# Shaping a minibinder against ribosomal protein uS11

A tryptophan lies on one of the strands of our target, offering a binder both a broad ring to rest against and a ring nitrogen that can donate a hydrogen bond. The target is small ribosomal subunit protein uS11 from the Parcubacteria group.

Target sequence: MVRSRRRKVIRQVRTGHAHVQATYNNTIVTLSDLQGNVLAWSSAGRMGFRGPKKSTPYAAGVIVRDVVEKVKPYGLSEVSVFVRGVGSGREAAIRALHANGLQVLSIRDVTPIPHNGCRPPRPRRV

Starting binder, 64 residues: GPPPAAQASPAARRRLRRILRRVMAREAPEGSKMTNAELLTRVFETYDADVIESVMEEVQEELQ

Co-folded model of the target and the binder:
């Protein structure tokens, strides 16, 4: 019972992580504390988007607004962003985090990148 | 071949659910050296977004 006993102590979390997974098929934003405990999450599917609209910049904005609202009780004010994927909602989600009042401390792209250390090789000449 | 990104095997899905249940319920580490932060990062590096969304919805419903 929440009244006879507090649901839980709402600890303050000023700094956390933002995981943005933005593929061409979907967008998910997850906010966690520095320990990796999820504070809130949202996605295009949870916001009612379907099909190609799940990866749009508009959907990303709606997702971020929802997730930031859900973390307000924790007092979250700054995040380090870990972004994966190359979908069109990627940059929109990151901008929306800042637009919704979170200080973005850093952005790390964790998308697997093929090794590309060399130009296409030319045939060897003897 | 095409990556299996759209679906995960039943075993992979069960492993993902176990990880997500732990980080979403905010359970203490099991005594392993791998922290919840490392597990969460590993999830986003390993699984496709559609699979992650599906399992997070299931875990969220369990926790309600």

Every structure and outcome here is computed, and none has been checked by experiment.

At the start, the binder's first helix and the following loop meet the target around V38. Its second helix lies by target G36, H19 and Q21, and its third runs past target N26 and S43 to the tryptophan, W41. Each round mutates the parent, meaning the best design so far. Mutations always refer to the binder.

## Round 1: S32A and Q60E

What happens when a loop serine becomes alanine and a third-helix glutamine becomes glutamate?

Result: The modelled interaction gets stronger, and both mutations are carried forward. Binder Q60 hydrogen-bonds to target W41; glutamate keeps that bond and adds a salt bridge to target R46. Position 32 makes no lasting contact in either form. Elsewhere, binder Y47 gains a backbone hydrogen bond to target R84, while binder M24 leaves target W41. The new charge pair is the likeliest explanation, although the mutations are not tested separately.

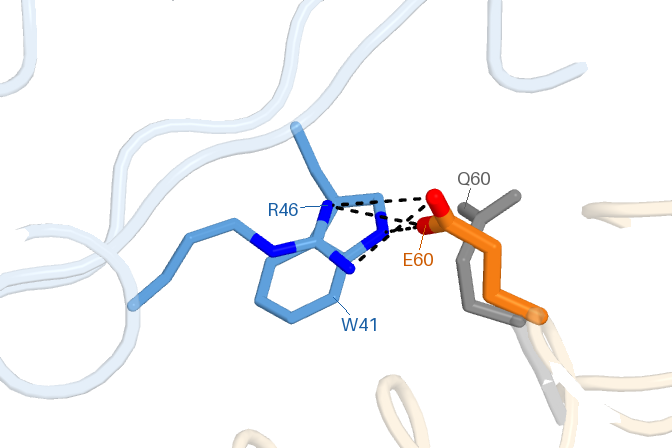
Q60E beside target W41 and R46, with the old side chain in gray, the new one in orange and target residues in blue. These views use one predicted model apiece and draw its polar contacts as dashes; the text counts only contacts that most of the models share.

## Round 2: D50L and E53Y

Can leucine and tyrosine stand in for two acids on the third helix?

Result: The predicted interaction is far weaker, so the parent stays. Binder D50 and E53 both hydrogen-bond to target N26 and pair with target K54, and E53 also bonds to target S43 and the backbone of G45. Leucine instead rests against target N25 and N26, and tyrosine against W41, S43, G45 and R46. Packing seems a poor substitute for this polar network, though we cannot divide the loss between the mutations.

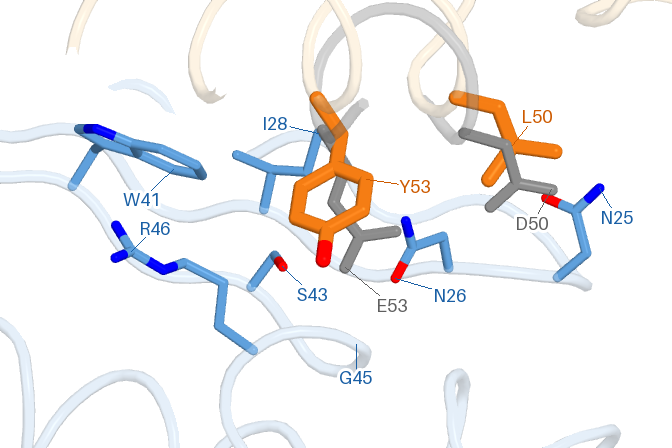
D50L and E53Y among target N25, N26, W41, S43, G45 and R46.

## Round 3: T41S

Does it matter if this second-helix threonine loses its methyl group?

Result: The modelled interaction is essentially unchanged, and threonine stays. Either side chain only grazes target H19, so the methyl probably has little to contribute.

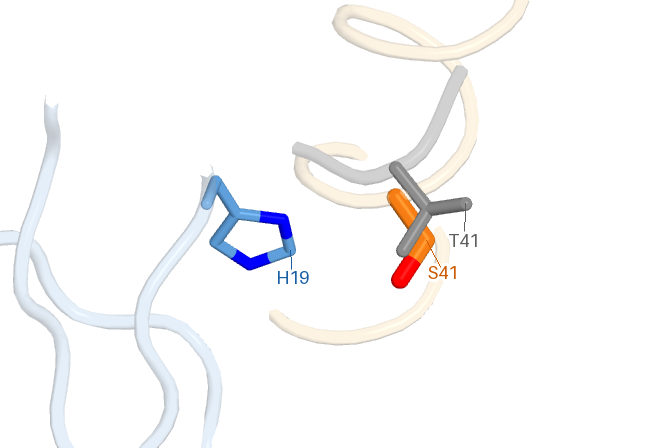
T41S near target H19.

## Round 4: E57Q

What follows from neutralizing this glutamate on the third helix?

Result: Predicted strength holds about level, and the parent is kept. Glutamine lies against target W41 as glutamate does, but gives up the salt bridge to target R46. Binder A49 also loses touch with target Q21. Perhaps the charge is dispensable because binder E60 already pairs with the same arginine.

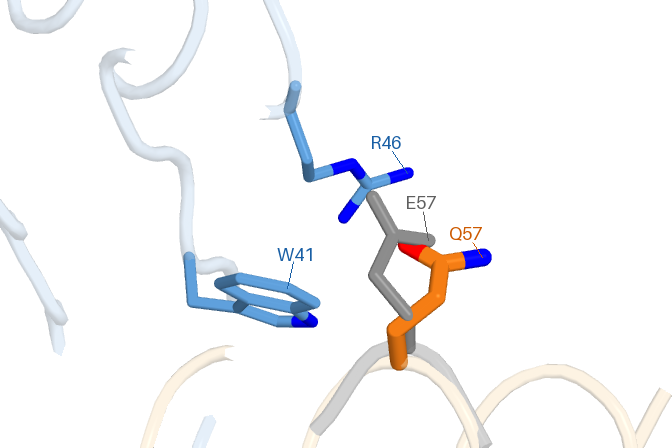
E57Q alongside target W41 and R46.

## Round 5: P3I

How does isoleucine compare with proline near the binder's N-terminus?

Result: It strengthens the modelled interaction, and P3I joins the parent. Neither residue holds any steady contact with the target. A backbone hydrogen bond appears between binder E45 and target R84, but the contacts do not explain how this distant mutation helps.

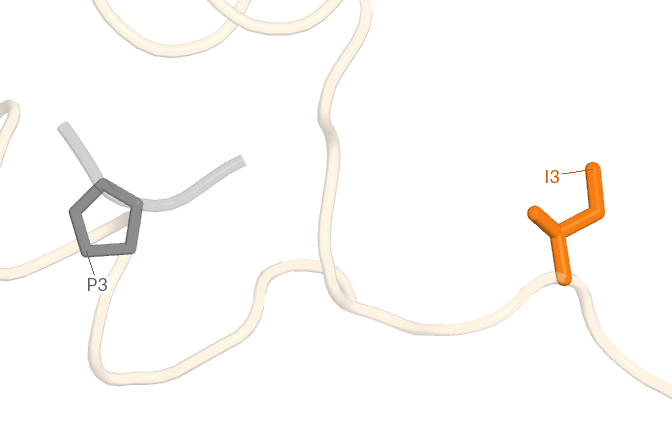
P3I, with the old binder overlaid on the new pose and no target residue close enough to draw.

## Round 6: E45G

What if this second-helix position has no side chain at all?

Result: The computed interaction scarcely moves, so glutamate remains. Binder E45 lies against target V110 and makes a backbone hydrogen bond to target R84, whereas glycine only brushes those residues and P112. Binder F44 meanwhile gains a backbone hydrogen bond to target Q21, which may offset the loss.

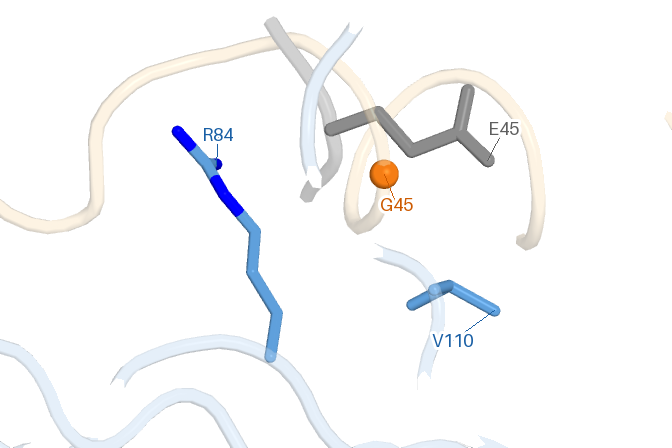
E45G near target R84 and V110.

## Round 7: R26L and A49H

How does the binder fare with leucine in the loop after its first helix and histidine early in its third?

Result: The modelled interaction weakens sharply, and neither mutation is kept. Binder R26, although close to the like charge of target R11, touches target N37 and L39 and hydrogen-bonds to Y74 and the V38 backbone. Leucine retains only the N37 contact. Binder A49 sits against target Q21 and I28; histidine bonds to Q21 and touches T23, but leaves I28.

Binder E45 and Y47 also lose backbone hydrogen bonds, and I52 loses its contact with target I28, while binder L63 picks up target R6. Lost loop bonds, a bulky ring at 49, or both could be responsible.

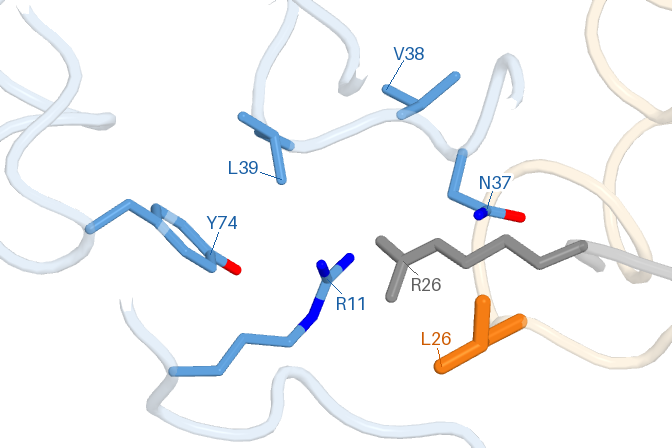
R26L among target R11, N37, V38, L39 and Y74.

## Round 8: A49V

What does valine do at position 49, with no other change?

Result: The modelled interaction grows stronger, and valine is carried forward. It keeps alanine's contacts with target Q21 and I28 and extends to T23 and N26. The gain comes even though binder Y47 loses its backbone bond to target Q21 and binder I52 leaves target I28. A compact, branched side chain plausibly fills this spot better than alanine, without the bulk of histidine.

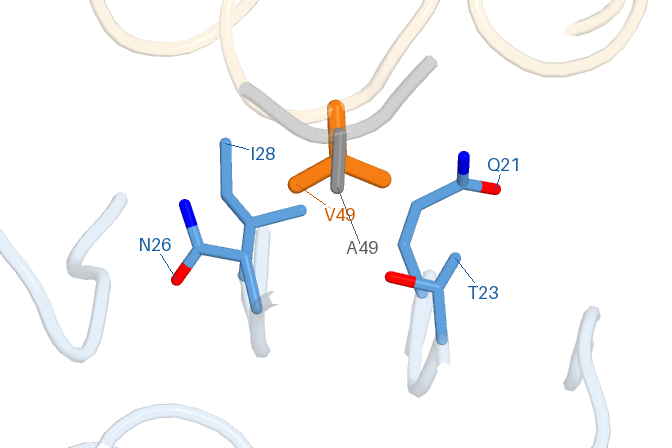
A49V against target Q21, T23, N26 and I28.

## Round 9: F44T

Can a small polar residue take over from the second helix's phenylalanine?

Result: Predicted binding weakens, and phenylalanine stays. Its ring spans target H19, Q21 and T30, while threonine reaches only Q21. The backbone hydrogen bond at this position switches from target Q21 to R84. Threonine is probably too small to cover this stretch of strand surface.

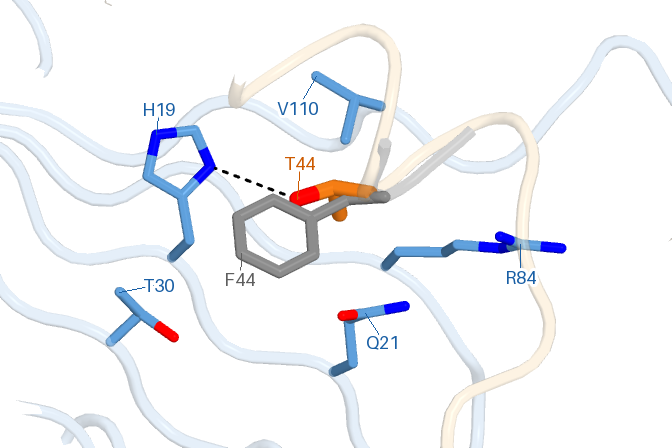
F44T facing target H19, Q21, T30 and R84.

## Round 10: T46V

What comes of exchanging a hydroxyl for a methyl late in the second helix?

Result: There is no appreciable change in the modelled interaction, and the parent stands. Neither threonine nor the similarly shaped valine engages the target. Binder R26 stops resting against target Y74, at no evident cost.

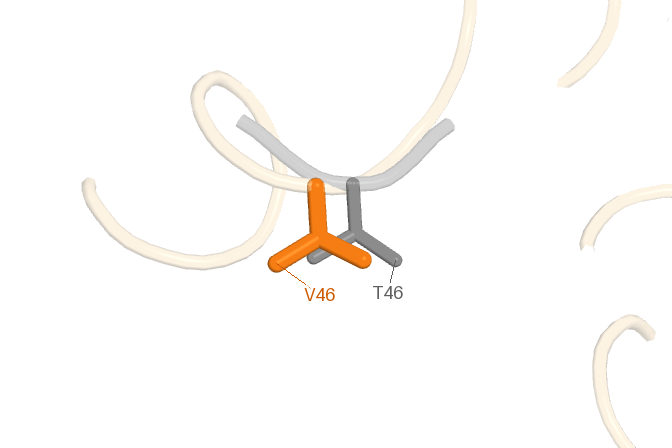
T46V, with no target residue close enough to draw.

## Round 11: R26G

What happens when the loop arginine is cut back to glycine?

Result: The predicted interaction stays about the same, so arginine remains for the next round. Its packing against target N37, L39 and Y74 disappears, along with its hydrogen bonds to Y74 and the V38 backbone. Glycine just skims N37.

Arginine's contacts may be offset by the cost of placing a positive charge near target R11. This also points suspicion at A49H in round 7, though leucine could carry a penalty that glycine does not.

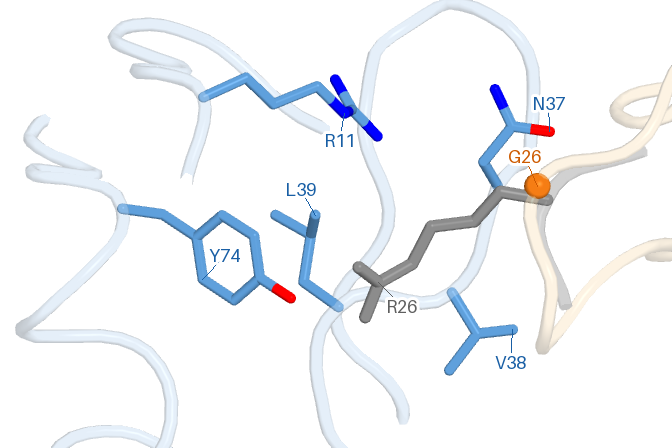
R26G near target R11, N37, V38, L39 and Y74.

## Round 12: E27R

Does reversing the charge of the next loop residue make a difference?

Result: The modelled interaction gets weaker, and E27R is dropped. Glutamate has no persistent target contact, and arginine only grazes target N37, so direct contacts explain little. One possibility is that added positive charge is unfavorable near a target so rich in arginine and lysine.

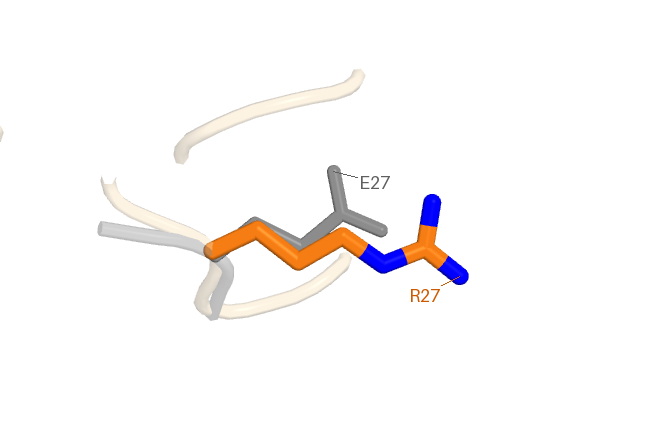
E27R, with no target residue near enough to be shown.

## Round 13: L40K and T46Q

What do lysine and glutamine bring to the second helix?

Result: A much weaker modelled interaction follows, leaving the parent in place. Binder L40 nestles against target G36 and V38, while lysine contacts target F82 instead. Position 46 stays clear of the target either way. Binder R26 also loses its hold on target N37, V38 and L39. Replacing a nonpolar contact with a charge makes L40K the likelier cause, but it is not isolated here.

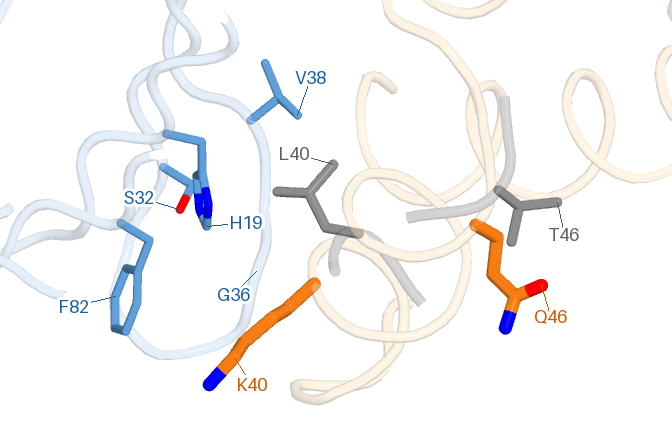
L40K and T46Q, with target H19, S32, G36, V38 and F82.

## Round 14: R26Q

How does glutamine compare with arginine in the loop?

Result: The modelled interaction gets stronger, and R26Q enters the parent. Glutamine preserves the contact with target N37 and the hydrogen bonds to Y74 and the V38 backbone. It gives up packing on L39 and Y74 but adds a hydrogen bond to target R11.

A neutral amide can accept a bond from the very residue that arginine would repel. That fits the other variants: glycine and leucine also remove the charge, but their side chains cannot make these bonds.

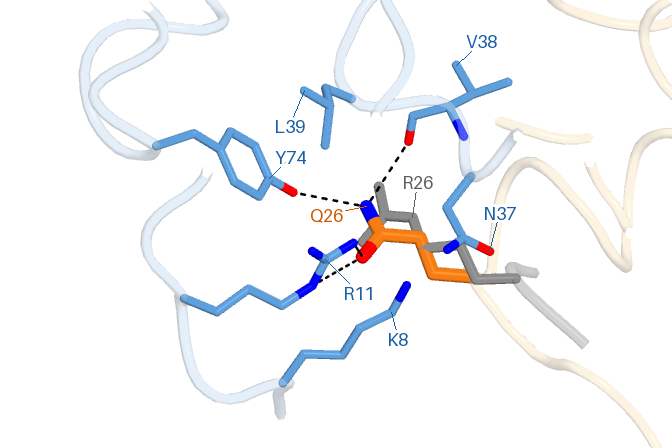
R26Q among target K8, R11, N37, V38, L39 and Y74.

## Round 15: A25R and D50V

What is the effect of arginine at the end of the first helix together with valine in the third?

Result: Predicted strength falls steeply, and both mutations are discarded. Position 25 has no steady target contact before or after. Valine at 50 loses aspartate's hydrogen bond to target N26 and forms nothing in its place.

The binder also shifts: its V23 and M24 lose contacts with target V38, and its Q26 stops resting on target N37. New contacts from binder T35 and N36 to target G36, and from binder A37 to target H19, do not make up for it. Losing D50 is a plausible cause, as in round 2, but the added arginine may contribute.

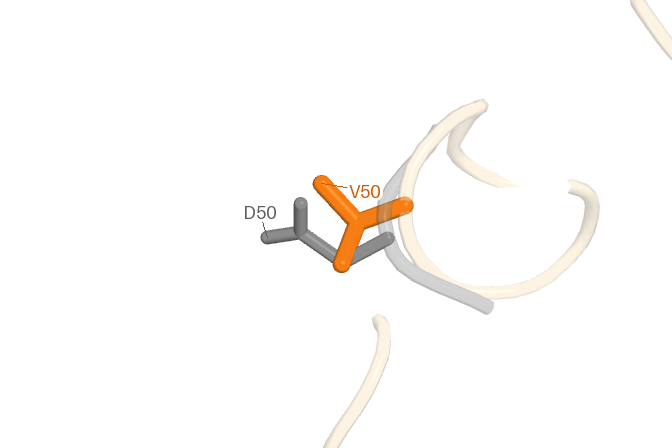
D50V, with the old binder overlaid on the new pose and no target residue close enough to draw.

## Round 16: E60Y

What happens with an aromatic ring at position 60, beside the target's tryptophan?

Result: The modelled interaction becomes far weaker, and glutamate stays. Binder E60 hydrogen-bonds to target W41 and forms a salt bridge with R46, whereas tyrosine merely rests against R46. Binder E57 loses its contact with target W41 as well. The position appears to favor a flexible hydrogen-bond acceptor, which glutamine and glutamate both provide.

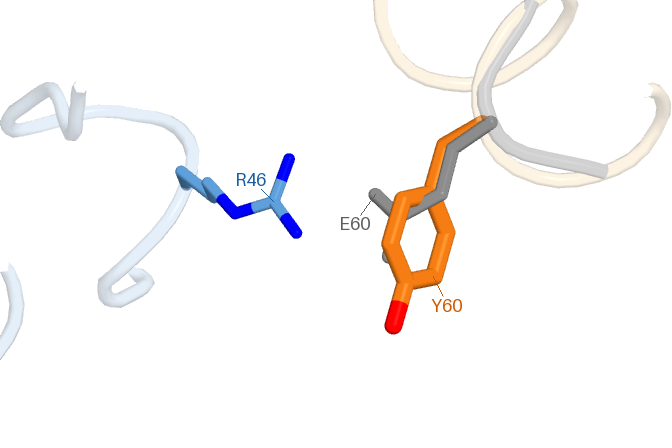
E60Y beside target R46, with the old binder overlaid on the new pose.

## What this target wants from a binder

The best design comes from round 14 and carries P3I, R26Q, S32A, A49V and Q60E. Its predicted interaction is far stronger than that of the start, and its interface is modelled with confidence.

Final sequence: GPIPAAQASPAARRRLRRILRRVMAQEAPEGAKMTNAELLTRVFETYDVDVIESVMEEVEEELQ

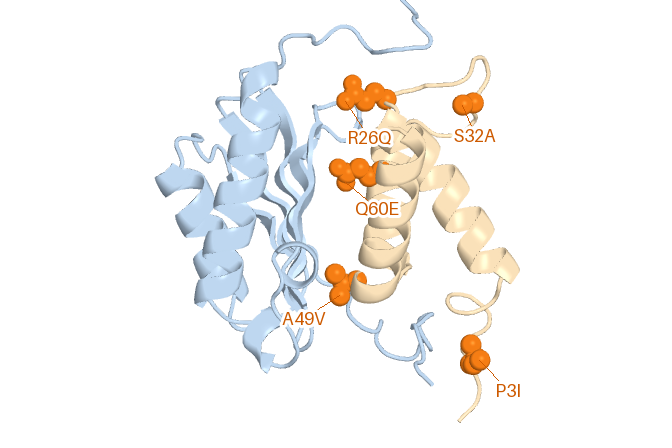
The final complex, with the target in pale blue, the binder in pale orange and side chains that differ from the start as orange spheres.

The predictions favor acids along the third helix. Binder E60 serves target W41 and R46 together, while D50 and E53 hydrogen-bond around target N26, S43 and G45, although those two are only ever changed alongside another residue. Binder M56 and E57 lie against the tryptophan, and the charge at 57 appears optional.

On the target's strands, the models prefer nonpolar side chains of fitting size: valine at 49 against target T23 and I28, phenylalanine at 44 across H19, Q21, T30 and R84, and probably leucine at 40 against G36 and V38. In the loop, they favor neutral glutamine at 26, bonded to target R11, Y74 and the V38 backbone. Binder V23, M24, N36 and A37, all untested, complete the interface along target Q35 to V38. Binder positions 41, 45 and 46 tolerate the single changes tried, and the benefit of I3 remains unexplained.

The predictions argue against trading the acids at 50, 53 and 60 for hydrophobic or aromatic residues, and against shrinking F44. They also suggest caution with histidine at 49 and with new positive charge, since every design that adds arginine or lysine is predicted to bind this basic target more weakly.